Client: The target is a DUF7352 domain-containing protein, and the site is a patch of strands and neighbouring loops.

Target sequence: MSKILKHYIMPSADVQHIEVPIGSQLISVIEQRDCIVVYALVDDPDREKEKVPVMCVGTGWDIKVPDDHYILRLIGTVKVGELVWHVLELQDINELPF

Starting minibinder, 86 residues: GKFSVEEREGEDYIELRINDKVFRIDKDASKEELEKKQKQASKAFQEFIEEVEEEGYDEEYIVNLFRVFFRFMEEVTKLIQSKKNQ

Consultant: Two binder helices face that site, where the target's Y8, M10, P11 and W61 lie alongside its charged K6, D14, R33, D34 and E82. However plausible, the structures and binding effects here are computed, not measured.

Client: What does S42N/Q46T/E59D do in the first round?

Consultant: It is expected to reduce affinity sharply. No reliable bound arrangement emerges. Binder E59 originally pairs with target K6 and R33 and hydrogen-bonds to Y8. A shorter aspartate may fall short, though the other changes could also matter.

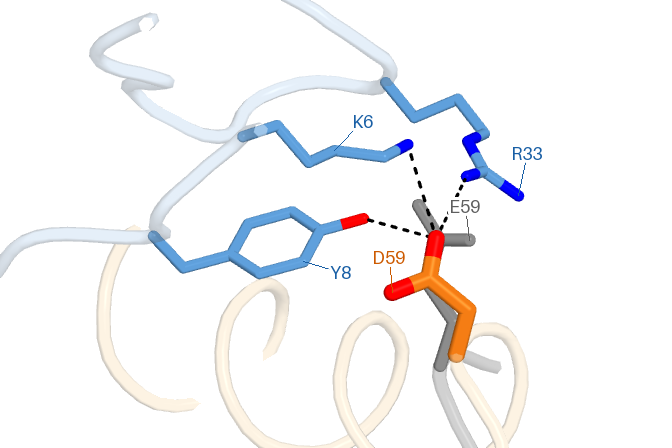
E59D near target K6, Y8 and R33, with the old side chain gray, the new orange and target residues blue. The close-ups each come from a single predicted structure, whose polar contacts are dashed; some don't hold up in repeat predictions, and the text doesn't count them.

Client: And K39L/R67F/F70G?

Consultant: Predicted affinity falls steeply, and the binder cannot be placed with confidence. The changes remove the charges that pair with target D14 and D34, plus a ring covering the hydrophobic patch around target P11. Glycine may also destabilize the helix.

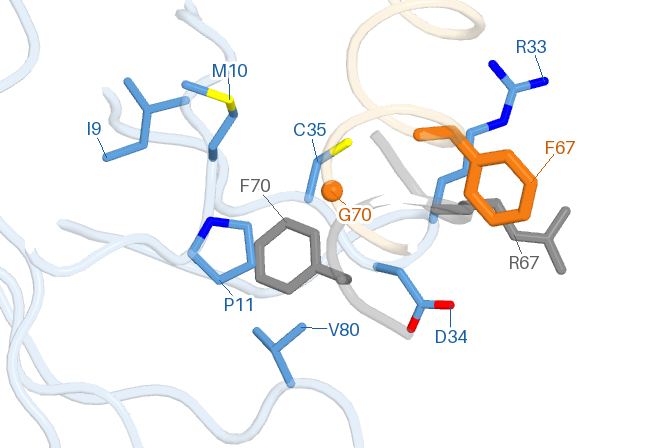
F70G and R67F near target P11, D34 and C35.

Client: What about Q38M/K78L?

Consultant: Expected affinity is about the same, so the start remains the running best. Methionine rests against target W61 as glutamine does, while leucine trades a salt bridge with target E82 for possibly compensating contact with L83.

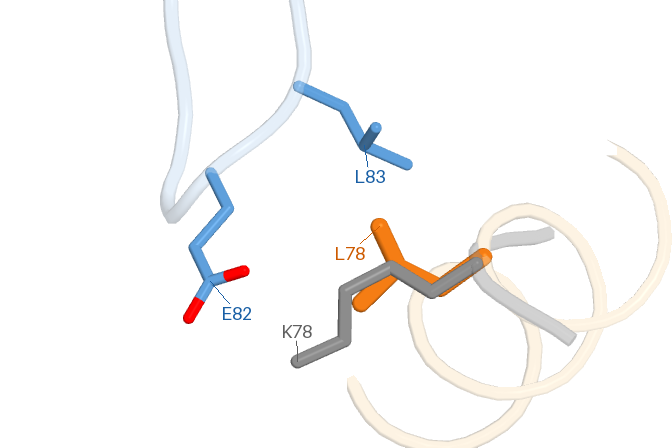
K78L beside target E82 and L83.

Client: R67H alone?

Consultant: It is expected to reduce affinity. Histidine touches target D34 and hydrogen-bonds to the R33 backbone, but loses arginine's salt bridge to D34, suggesting that the charge matters.

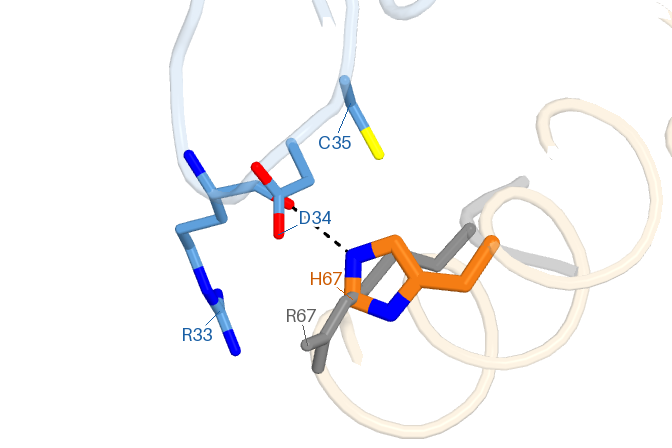
R67H beside target R33, D34 and C35.

Client: How does K39I/F66W/R67L fare?

Consultant: A large loss of affinity is predicted, with no dependable pose. Target D14 and D34 again lose their charged partners, and tryptophan may crowd phenylalanine's place beside target Y8 and M10. These effects cannot be separated.

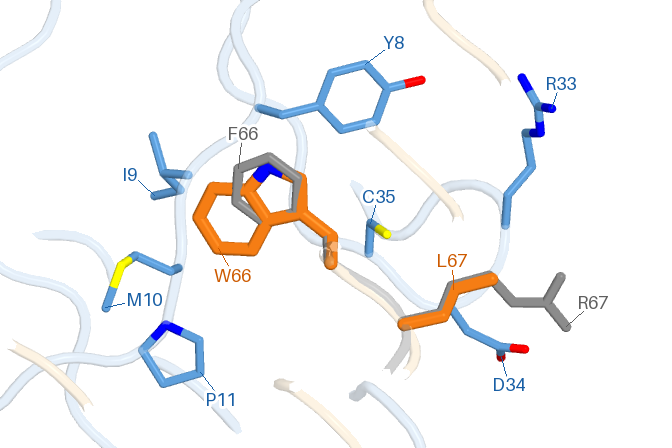
F66W and R67L, overlaid on the earlier pose, near target Y8, M10 and D34.

Client: And E54K/E74T?

Consultant: This is expected to enhance affinity and becomes the running best. Threonine keeps contact with target L83 and gives up a backbone hydrogen bond to target E82, but plausibly relieves repulsion from that acidic residue. Binder position 54 makes no steady contact either way, though it may contribute.

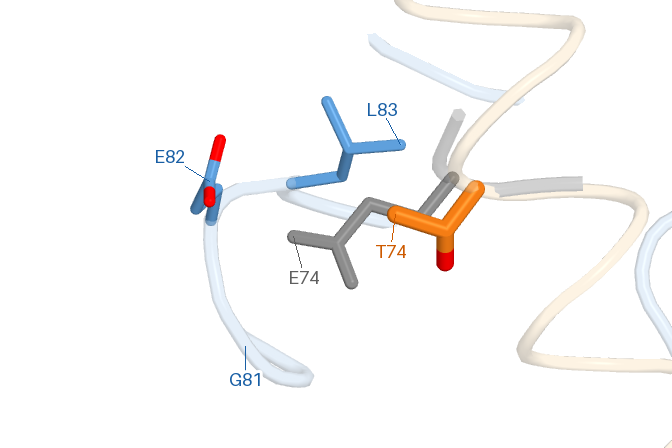
E74T beside target G81, E82 and L83.

Client: What does F69T/T77W do on that background?

Consultant: Predicted affinity hardly moves, and the pair is not kept. Tryptophan keeps target W61 and reaches W85 instead of L83, while binder T69 only grazes target M10, which phenylalanine rests against. Binder R67 also loses its salt bridge.

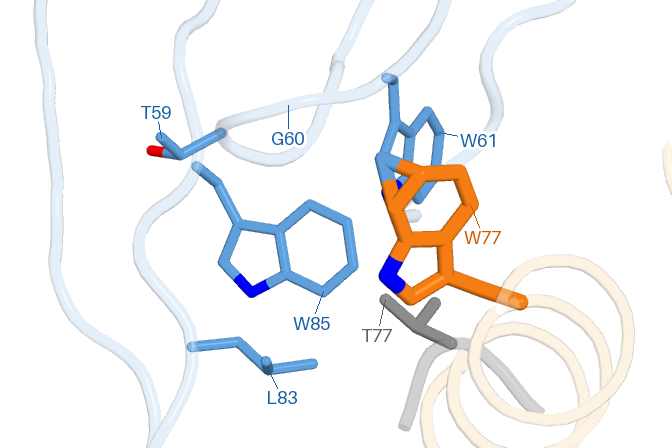
T77W among target W61, L83 and W85.

Client: F45L/F66Y?

Consultant: The pair is expected to reduce affinity. Leucine still meets target M10, but tyrosine keeps only target Y8, losing I9 and M10, and binder E59 lets go of target Y8. Either change could be responsible.

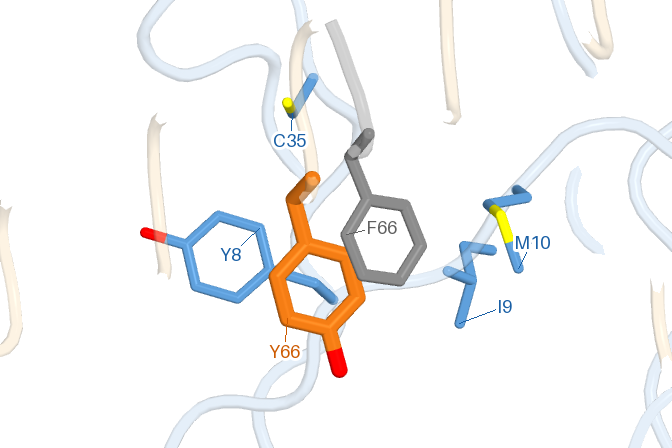
F66Y near target Y8, I9 and M10.

Client: What about F45H by itself?

Consultant: Lower affinity is expected. Phenylalanine lies against target M10, whereas the more polar histidine finds no steady contact. That methionine seems to prefer a hydrophobic partner.

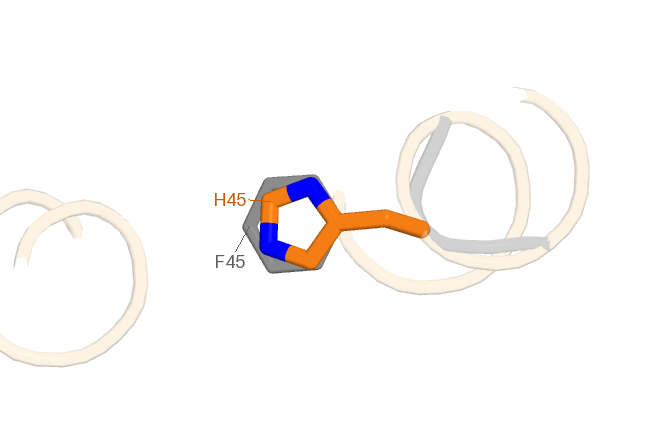
F45H, with the old binder overlaid on the new pose.

Client: And F45L/K78R?

Consultant: Modelled affinity drops. Leucine retains target M10, but arginine only brushes target E82 and L83, without lysine's salt bridge to E82. Both rounds containing F45L separate binder E59 from target Y8, which casts suspicion on leucine without isolating it.

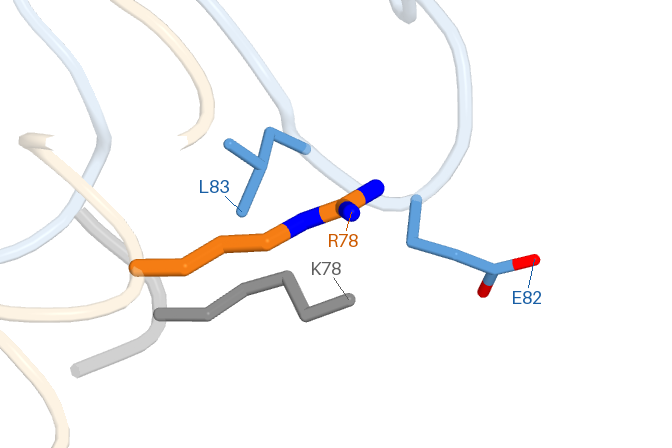
K78R beside target E82 and L83.

Client: How about E59Y/F66V?

Consultant: It is expected to reduce affinity. Tyrosine touches target K6 and Y8 but lacks glutamate's salt bridges and hydrogen bond, a plausible cost. Valine keeps target Y8 and M10 while exchanging I9 for C35.

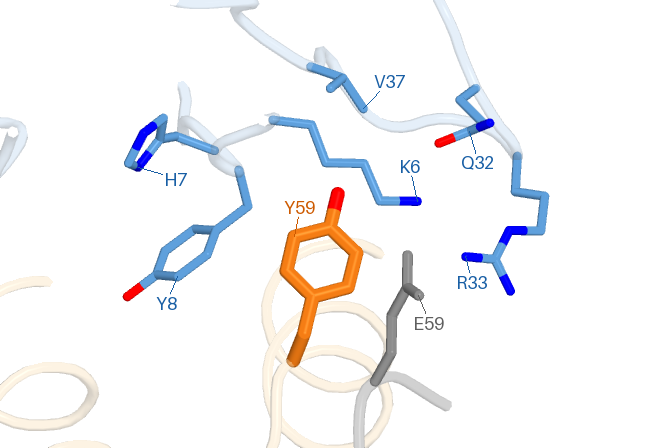
E59Y near target K6, Y8 and R33.

Client: K31E/S42E?

Consultant: Affinity is predicted to decline. Binder E42 keeps serine's contact with target S12, adds a hydrogen bond to it and reaches M10, but brings negative charge near target D14, which may outweigh those gains. Binder position 31 loses a faint contact with target D62.

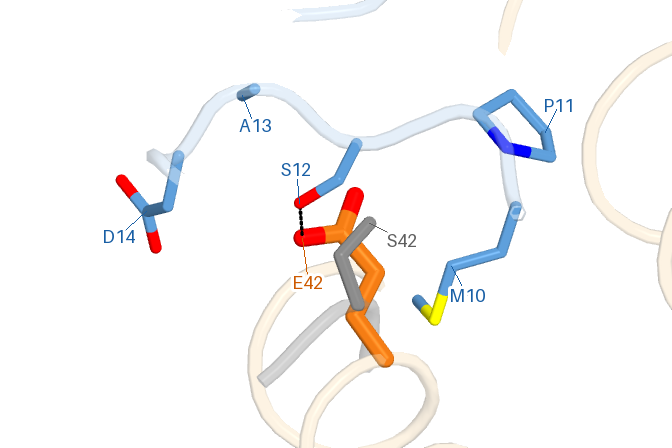
S42E near target M10, S12 and D14.

Client: What does E60V do?

Consultant: It is expected to reduce affinity. Glutamate's salt bridge with target R33 disappears and valine makes no lasting contact, which argues for an acid here.

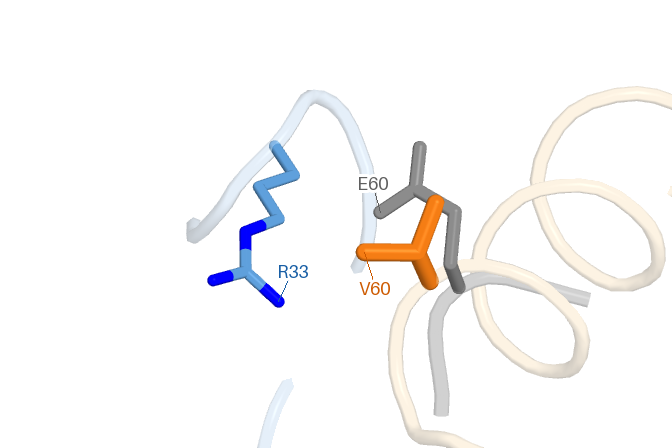
E60V beside target R33.

Client: And F70I?

Consultant: This is expected to enhance affinity greatly, making it the running best. Isoleucine keeps target P11, C35 and I36 while giving up M10, and binder R67 settles against target D34. A compact, branched side chain may fit better than the ring, though the contacts do not fully explain so large a gain.

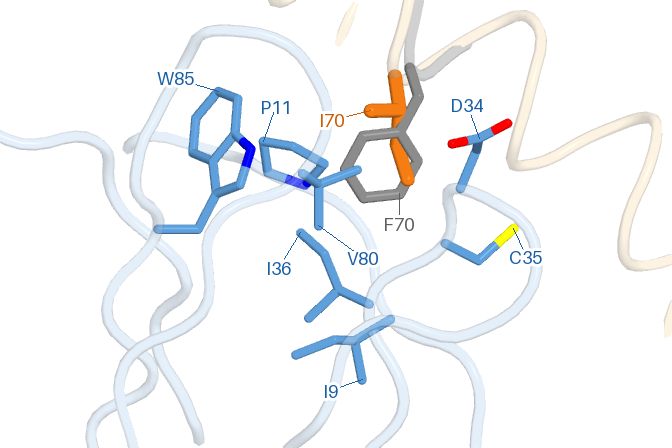
F70I among target P11, C35 and I36.

Client: What about R17K/Q46A/K78L?

Consultant: Expected affinity is essentially unchanged, and none is carried forward. Binder position 17 stays off the interface, and alanine still touches target M10. Leucine again swaps the salt bridge with target E82 for contact with L83.

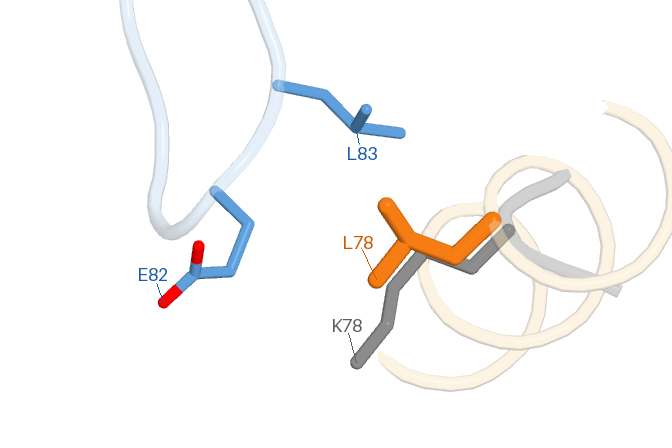
K78L next to target E82 and L83.

Client: How does K39N/E60D/F66Y fare?

Consultant: Enhanced affinity is predicted, so this becomes the running best. Aspartate pairs with target R33, which binder E60 no longer steadily contacts in the preceding design. Tyrosine keeps target Y8, I9 and M10 and adds a hydrogen bond to the Y8 backbone, while asparagine gives up lysine's salt bridge with target D14. No single change can take the credit, and F66Y sits differently here than alongside F45L.

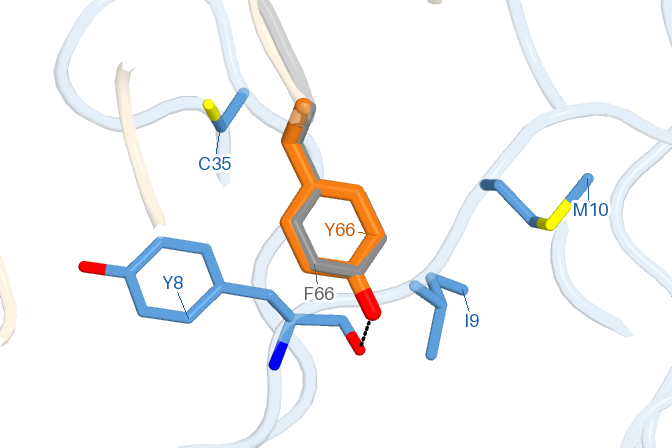
F66Y beside target Y8, I9 and M10.

Client: And Q46M/E59T/D60A?

Consultant: It is expected to reduce affinity severely. The salt bridges with target K6 and R33 vanish, as does the hydrogen bond to Y8. Methionine keeps target M10 and Q16 but loses glutamine's bond to the V15 backbone. Losing these polar anchors together probably explains the fall.

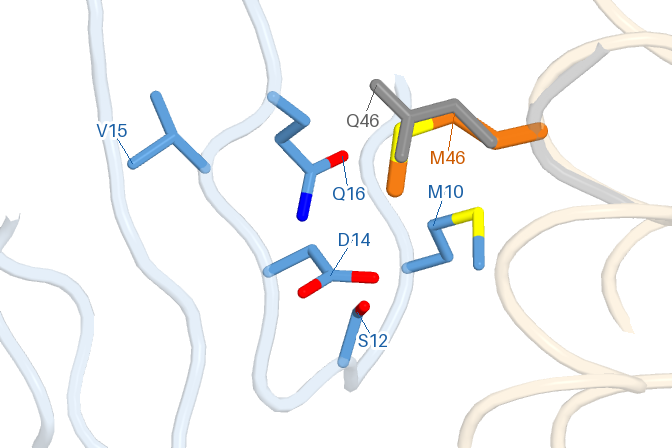
Q46M near target M10, V15 and Q16.

Client: N39H/K43R/I70T?

Consultant: Predicted affinity goes down. Histidine gains a hydrogen bond to target D14 and arginine preserves a salt bridge there, but threonine holds only target P11, losing C35 and I36. It may be too small and polar for that patch. Binder Y66 also loses its hydrogen bond, and R67 its salt bridge.

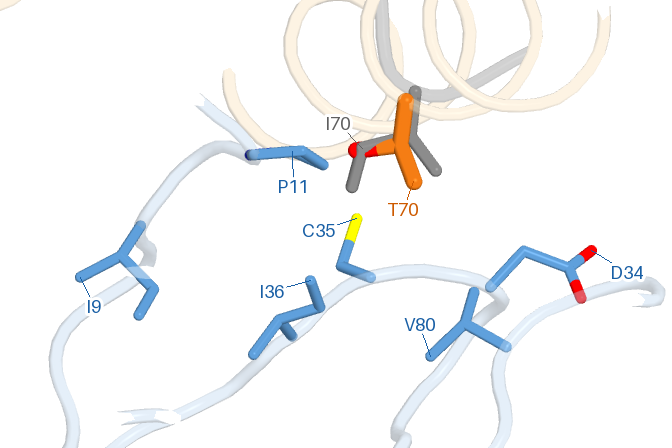
I70T near target P11, C35 and I36.

Client: What about E7L/R71K?

Consultant: No appreciable change in affinity is expected, and the running best stands. Neither binder position steadily touches the target before or after.

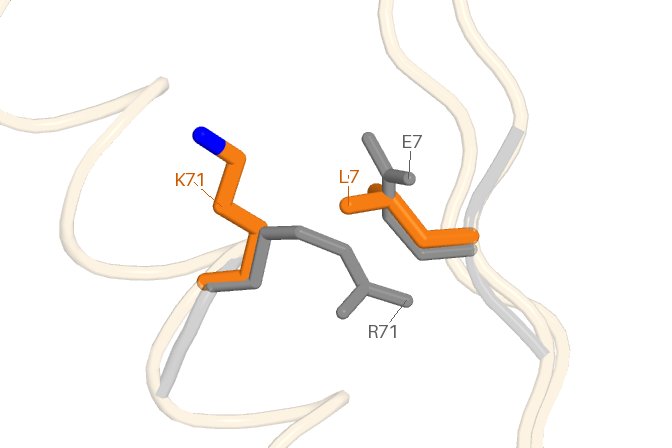
E7L and R71K on the binder.

Client: Which design is best overall?

Consultant: The one carrying K39N/E54K/E60D/F66Y/F70I/E74T, with far higher predicted affinity than the start.

Its sequence: GKFSVEEREGEDYIELRINDKVFRIDKDASKEELEKKQNQASKAFQEFIEEVEKEGYDEDYIVNLYRVFIRFMTEVTKLIQSKKNQ

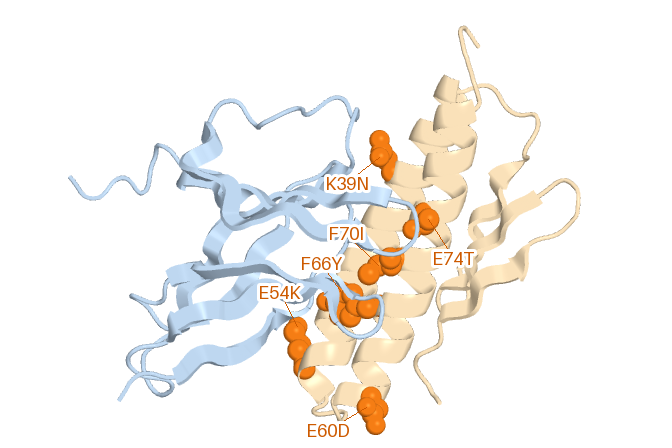
The final complex, with the target pale blue, the binder pale orange and side chains that differ from the start as orange spheres.

Client: So what does this target want from a binder?

Consultant: The predictions favor a hydrophobic centre, supplied mostly by the second helix. Binder I70 covers target P11, C35 and I36, where isoleucine outperforms phenylalanine. Binder F45 and F69 meet target M10, binder M73 meets target P11 and W61, and a phenylalanine or tyrosine at binder position 66 lies along target Y8 to M10.

Around that centre they favor complementary charges: acids at binder positions 59 and 60 for target K6 and R33, and arginine at 67 for target D34. Binder K43 pairs with target D14, a neutral threonine at 74 appears to suit the area around target E82, and position 78 seems to accept lysine or leucine.

They disfavor stripping the charges at binder positions 59, 60 and 67 or putting histidine at 45. With less certainty, since those changes come in groups, they also argue against glycine or threonine at 70, leucine at 45, and acids at 42 or 74, close to target D14 and E82.